Designing a minibinder for a bacterial BadM/Rrf2 family transcriptional regulator

Target sequence: MRMTLHTDYALRMLIYVAARQNGVCTVNDVAKAYGLSRNHLLKVAQTLRDLGLVETTRGRAGGIRLAKPPAEIAIGALVRATEEDFSLAECMQANGRACAISPACRLKGMLHEALAAFLTVLDKYTLADIIQNKAVLGSLLRIDAQAA

Starting binder sequence: GDEPYIQELSEEQKRENRKVKFRIGQITDRYRRVLAENLDLAGFIISVLEKIQAGYKYARLRELIEEFLEKYKNHPNAPEWRKILNQVYKLLQ

Predicted structure:
């Protein structure tokens, strides 16, 4: 299993927006805090908007904010939506090619169990659980965002 | 003619698939205690997500849910698995 940059950046954007008191920031604020490309984060913001997790506003007062309380933003659901490939081995791929040992293969079942366990752990958590220490996160993110 | 169960995905369909996968994930969150104790069900739902990403037609995925529920109809937890999978089934329209 390999987490994509899109999923990673989606999680980071949600953390930043949730840790920002009063709840409105720009994509540039997020990019600056993490040292990430603004253009990548614009695509990430669109995905989060499509999922109903952030709202974007146009114009001179524009920005992003959470569309839901952090406790309603399930981490496992986000990962499932933004990840593109859960195959841990070729035989798990949806292209349907069977391995020669597929009728008796114990390995495929073991890999499905491992993947299920991974996602089940994430299902225990919401964004609220990640930001329990949001004062500390806000300090660290402002340190990352401060001009030297 | 006869369309394969895997389809070439437009950008609009990709965006719709993300929304459906997200809502499936909300179902798994709601029932996380059940899924932690029933890994065959959890694994099956993961396989549905994999197939959505790969471009399976939703009608085929509904058939796979029906097949899974028939396979496990005598499982002690089958009524609860049916309750959960019926919610996933409704998203695949």

All structures and binding outcomes here are computed predictions, not measurements.

1. What does Arg18Pro/Thr28Ile do to the binder's first helix, where Arg18 hydrogen-bonds to target Thr47 and Thr28 to target Arg80? The mutant comes out behind in the prediction, so the starting binder remains the parent sequence, the best design so far. It has no reliable modelled placement on the target. Proline tends to disrupt helices and isoleucine lacks threonine's hydroxyl, so either change could be responsible.

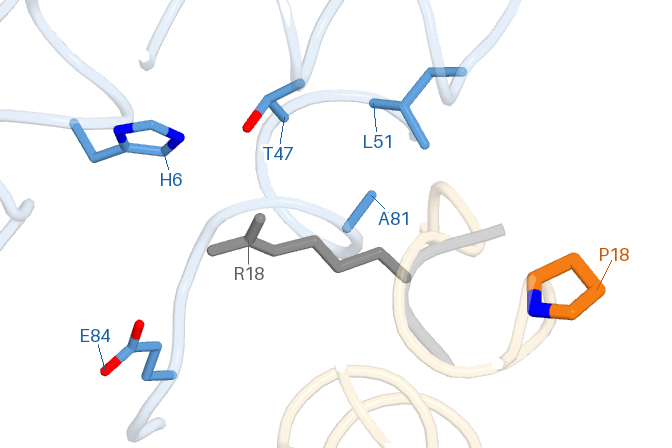
Arg18Pro is overlaid on the parent's pose, with the old side chain gray, the new one orange, and target residues including Thr47, Leu51 and Ala81 blue. In every panel, a dashed line is a polar contact in that particular model; the description keeps to bonds found in a majority of the models.

2. In the binder's second helix, Ile46 touches target Leu115, Ala116 and Leu119, and Glu50 lies against target Phe86, so how does Ile46Glu/Glu50Gln fare? It falls behind the parent sequence in the prediction. Its docking is uncertain, but pressing a charge into a nonpolar patch is a plausible cost.

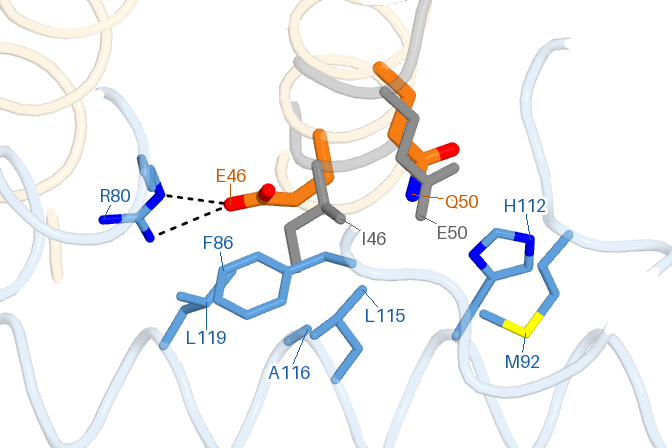
Ile46Glu/Glu50Gln is shown with target Phe86, Leu115, Ala116 and Leu119.

3. What follows from Arg18Val/Gln26Met, which replaces the hydrogen-bond partner of target Thr47 and a glutamine that grazes target Lys68 and Ala77? This mutant comes out ahead in the prediction and becomes the parent sequence. Val18 meets target Leu51 and Ala81, while Met26 settles against Ala77. Added nonpolar contact may explain the gain, though the two changes cannot be separated.

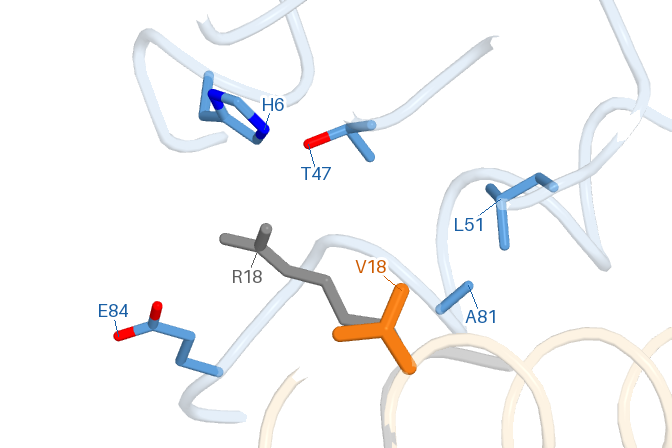
Arg18Val is shown with target Thr47, Leu51 and Ala81.

4. Ala42, in the binder's second helix, only brushes target Ala116, so what does Ala42His do? The prediction puts it far ahead, and the change is carried forward. His42 rests against Ala116 and hydrogen-bonds to target Arg80. The larger side chain probably spans a gap that alanine leaves open, bringing a polar ring within reach of the arginine.

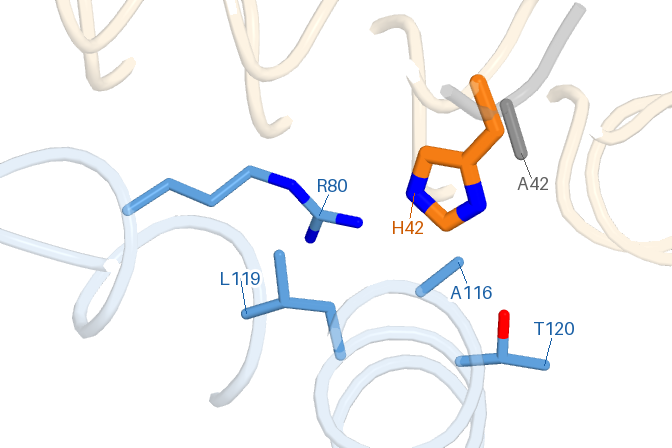
Ala42His is shown with target Arg80, Ala116, Leu119 and Thr120.

5. How does Thr28Lys/Gly43His compare, given that Thr28 hydrogen-bonds to target Arg80 and Gly43 has no consistent partner? It lands far behind the parent sequence in the prediction. No dependable arrangement of the complex emerges. Lysine may repel Arg80, and histidine may fit poorly at position 43.

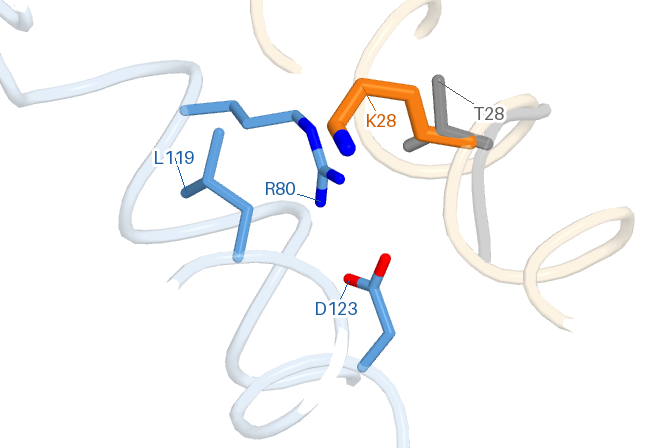
Thr28Lys is overlaid on the parent's pose beside target Arg80, Leu119 and Asp123.

6. What happens with Phe44His, at a second-helix position that makes no lasting contact with the target? The mutant comes out far behind in the prediction and is dropped. It cannot be placed reliably, and interface contacts do not explain the loss. Phe44 may support the binder's own fold, a role less suited to polar histidine.

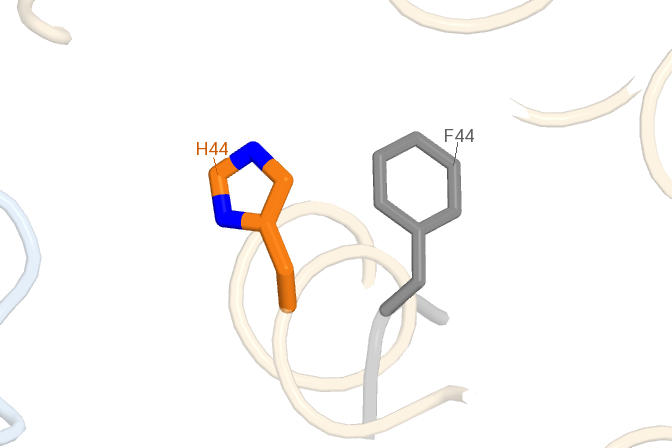
Phe44His is shown with no target residue close enough to draw.

7. Binder Asp29 sits near the like charge of target Asp123, and binder Gln53 touches target Glu84, so where does Asp29Leu/Gln53Ser rank? Ahead in the prediction, it becomes the parent sequence. Leu29 lies against Asp123, and Ser53 keeps the Glu84 contact. Binder Ile46 and Leu49 pick up contact with target Phe86, while binder Arg32 leaves Asp123. Relief of charge repulsion is a plausible reason, although neither change is tested alone.

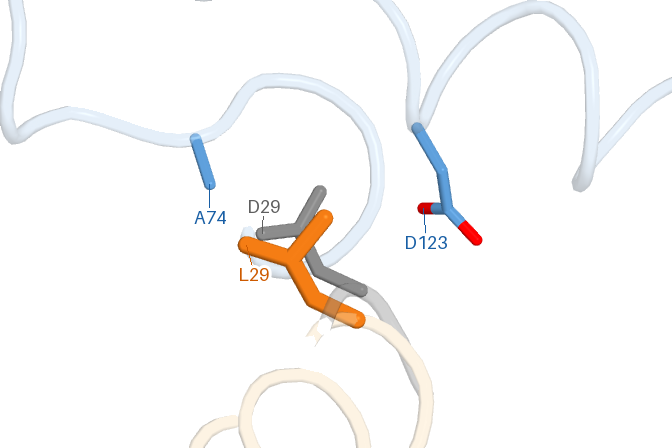
Asp29Leu is shown with target Ala74 and Asp123.

8. What is the effect of Lys21Gly/Leu49Ala, when Lys21 hydrogen-bonds to the target backbone at Ala81 and Glu83, and Leu49 leans on target Arg80 and Phe86? The prediction leaves this mutant far behind the parent sequence, with no trustworthy placement. Both replacements are probably too short to keep those contacts, and glycine may also loosen the first helix.

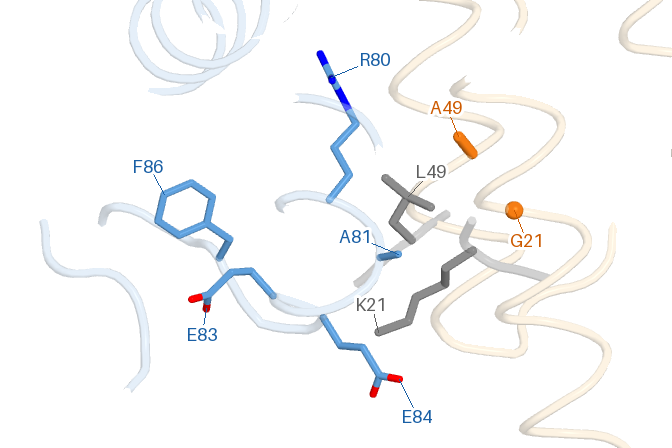
Lys21Gly/Leu49Ala is shown with target Arg80, Ala81, Glu83 and Phe86.

9. With binder Val18 touching target Leu51 and Ala81, what does Val18Ile do? It comes out about level in the prediction, so valine stays. Ile18 touches the same pair, while binder Lys19 loses a contact with Leu51. The extra carbon appears to offer little.

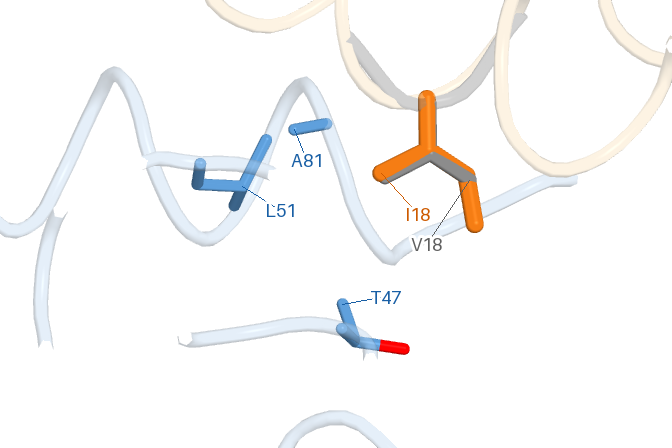
Val18Ile is shown with target Thr47, Leu51 and Ala81.

10. How does His42Trp/Leu49Val fare, when His42 hydrogen-bonds to target Arg80 and touches Ala116, and Leu49 contacts target Arg80 and Phe86? It finishes far behind the parent sequence in the prediction. Trp42 reaches target Ala116 and Leu119 but lacks the hydrogen bond, and Val49 scarcely reaches Arg80. Binder Leu39 and Ile46 also lose target Glu113 and Phe86, respectively. Extra bulk at position 42 seemingly cannot make up for a looser hold around Arg80.

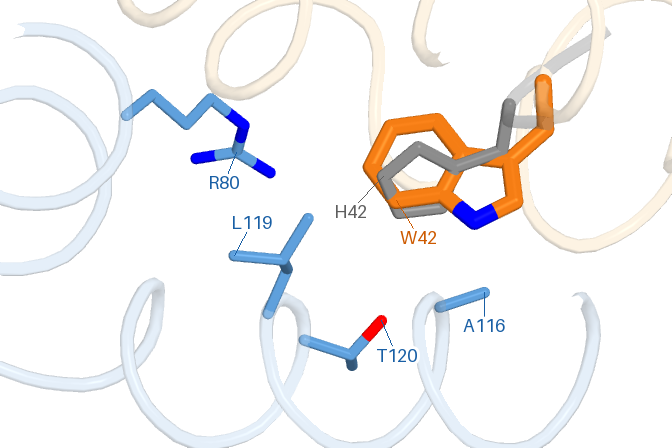
His42Trp is shown with target Arg80, Ala116 and Leu119.

11. What about Leu29Phe/Leu49Glu/Tyr56Gly, where Leu29 touches target Asp123, Leu49 touches target Arg80 and Phe86, and the loop residue Tyr56 hydrogen-bonds to the backbone of target Ala94? The mutant comes out far behind in the prediction and is set aside. Phe29 shifts to target Ala74 and Thr126, while Glu49 and Gly56 find no stable partners. Binder Arg15, Lys21 and Leu39 lose contacts too, suggesting a broad disturbance that cannot be assigned to one change.

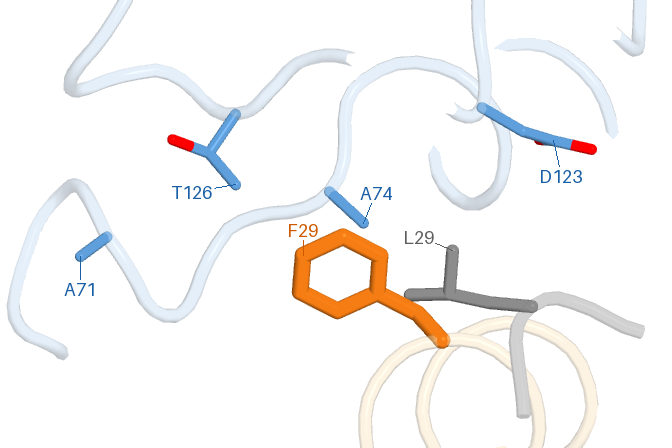
Leu29Phe is shown with target Ala74, Asp123 and Thr126.

12. Binder Arg15 touches target Gln46 and forms a salt bridge with Asp50, binder Ile46 meets target Phe86, Leu115 and Leu119, and binder Glu50 hydrogen-bonds to the target backbone at Phe86 and Ser87, near acidic Asp85. Where does Arg15Tyr/Ile46Tyr/Glu50Asn land? The prediction places it behind the parent sequence. Tyr15 hydrogen-bonds to target Gln46 and Tyr46 to target His112, while Asn50 keeps the Phe86 backbone bond. The new bonds may not repay the loss of the salt bridge, the Ser87 bond and isoleucine's fit.

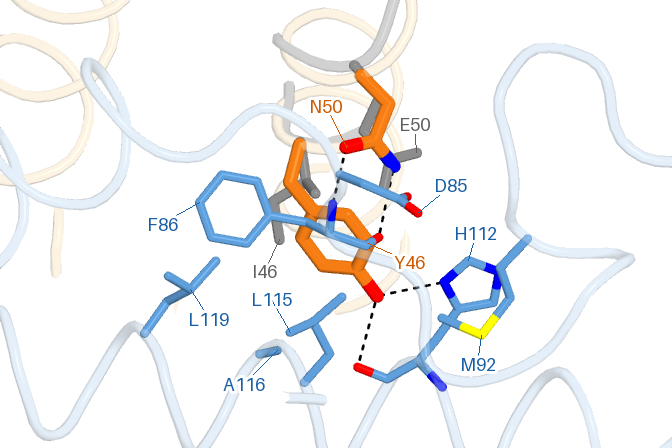
Ile46Tyr/Glu50Asn is shown with target Asp85, Phe86, His112, Leu115 and Leu119.

13. What comes of Val18Arg/Leu29Val/Gly43Met, with Val18 against target Leu51 and Ala81, Leu29 against target Asp123, and Gly43 lacking a regular partner? This mutant comes out ahead in the prediction, and all three changes enter the parent sequence. Arg18 regains its hydrogen bond to target Thr47, Val29 touches target Ala74 and Asp123, and Met43 reaches target His112 and Leu115. Binder Arg32 returns to Asp123, though binder Lys19 and Leu49 lose target Leu51 and Phe86, respectively. The newly covered surface may outweigh those losses, but no single change can take the credit.

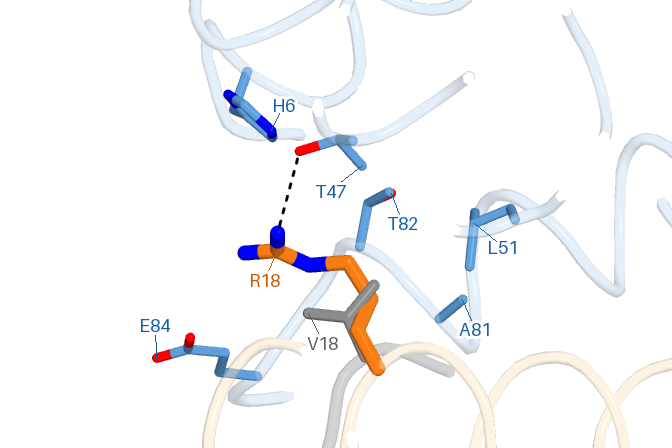
Val18Arg is shown with target Thr47, Leu51, Ala81 and Glu84.

14. Binder Met26 touches target Ala74 and Ala77, binder Val29 touches target Ala74 and Asp123, and binder Glu50 hydrogen-bonds to the backbone of target Phe86. How does Met26Leu/Val29Asp/Glu50Tyr compare? It ends up behind the parent sequence in the prediction. Leu26 keeps only Ala77, Asp29 faces Asp123, and Tyr50 trades the backbone bond for contact with target Asp85 and Ala94. Binder Met43 loses target Leu115, although binder Arg18 gains a salt bridge with target Glu84. Renewed repulsion at position 29 and the lost contacts could each contribute.

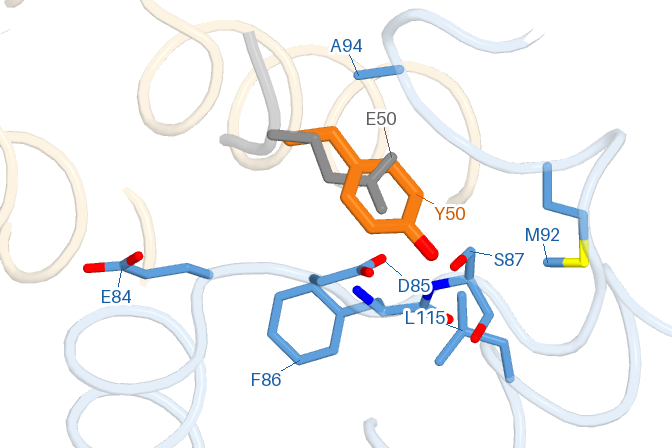
Glu50Tyr is shown with target Asp85, Phe86 and Ala94.

15. What does Thr28Glu/Arg32Val do, given that Thr28 hydrogen-bonds to target Arg80 and Arg32 rests against target Asp123? In the prediction it comes out behind, leaving the parent sequence in place. Glu28 forms a salt bridge with Arg80, and Val32 touches target Thr120 and Asp123, so the contacts alone do not explain the result. Making this stretch more negative near Asp123 may be the cost.

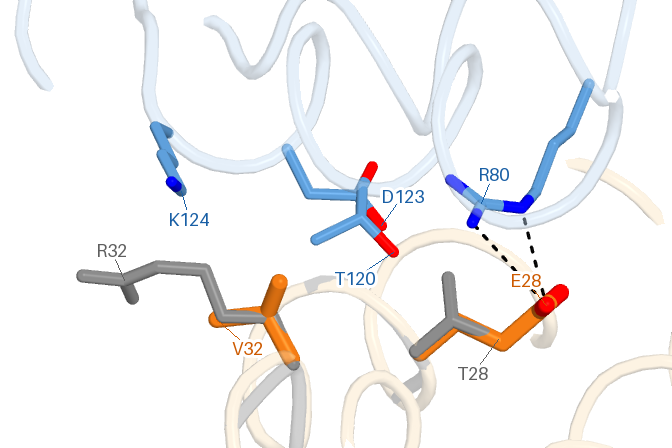
Thr28Glu/Arg32Val is shown with target Arg80, Thr120 and Asp123.

16. Binder Arg18 hydrogen-bonds to target Thr47 and touches Ala81, so how does Arg18Ile fare? The prediction has it roughly even with the parent sequence, and arginine stays. Ile18 lies against target Leu51 and Ala81, apparently exchanging a polar contact for a nonpolar one of similar worth.

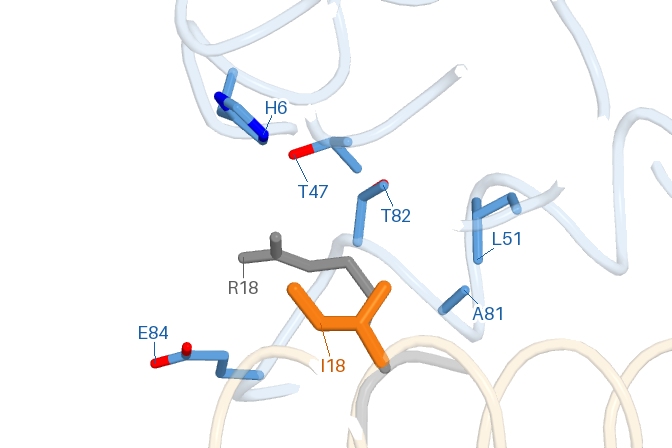
Arg18Ile is shown with target Thr47, Leu51 and Ala81.

The best design overall is mutant 13, which differs from the starting binder by Gln26Met/Asp29Val/Ala42His/Gly43Met/Gln53Ser. It comes out far ahead of the start in the prediction, with a confidently modelled interface.

Final binder sequence: GDEPYIQELSEEQKRENRKVKFRIGMITVRYRRVLAENLDLHMFIISVLEKISAGYKYARLRELIEEFLEKYKNHPNAPEWRKILNQVYKLLQ

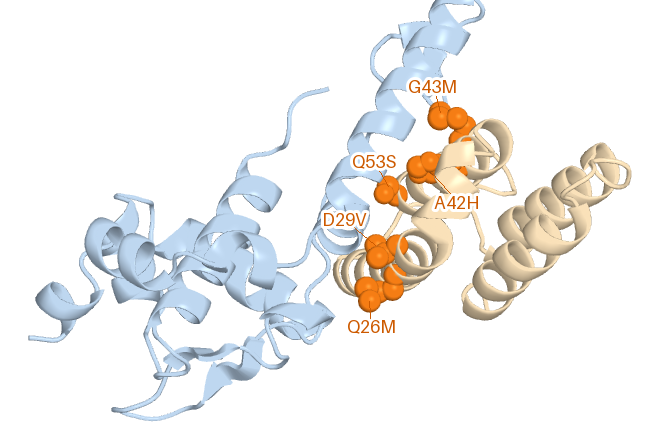
The whole final complex is shown with the target pale blue, the binder pale orange, and side chains that differ from the start as orange spheres.

On the binder's first helix, the predictions favor nonpolar side chains bordered by polar ones. Phe22 covers target Leu51, Leu53, Ala77, Leu78 and Ala81, with Met26 extending the patch and an uncharged valine or leucine at position 29 beside target Asp123. Around them, Arg15 pairs with target Asp50, Lys21 bonds to the target backbone, Thr28 bonds to target Arg80, and Arg32 meets target Asp123. Position 18 accepts arginine, valine or isoleucine.

On the second helix, the clearest predicted gain comes from His42, which hydrogen-bonds to target Arg80. The favored design also sets nonpolar Met43 and Ile46 against the target surface formed by Phe86, His112, Leu115 and Leu119, with Leu49 against target Arg80 and Glu50 bonded to the target backbone.

The predictions favor keeping Phe44 over histidine, even though it has no steady partner on the target. Less certainly, because these changes come in combinations, they argue against proline at binder position 18, glycine at 21, a charge at 28, acids at 29, 46 or 49, tryptophan at 42, and a shorter side chain at 49.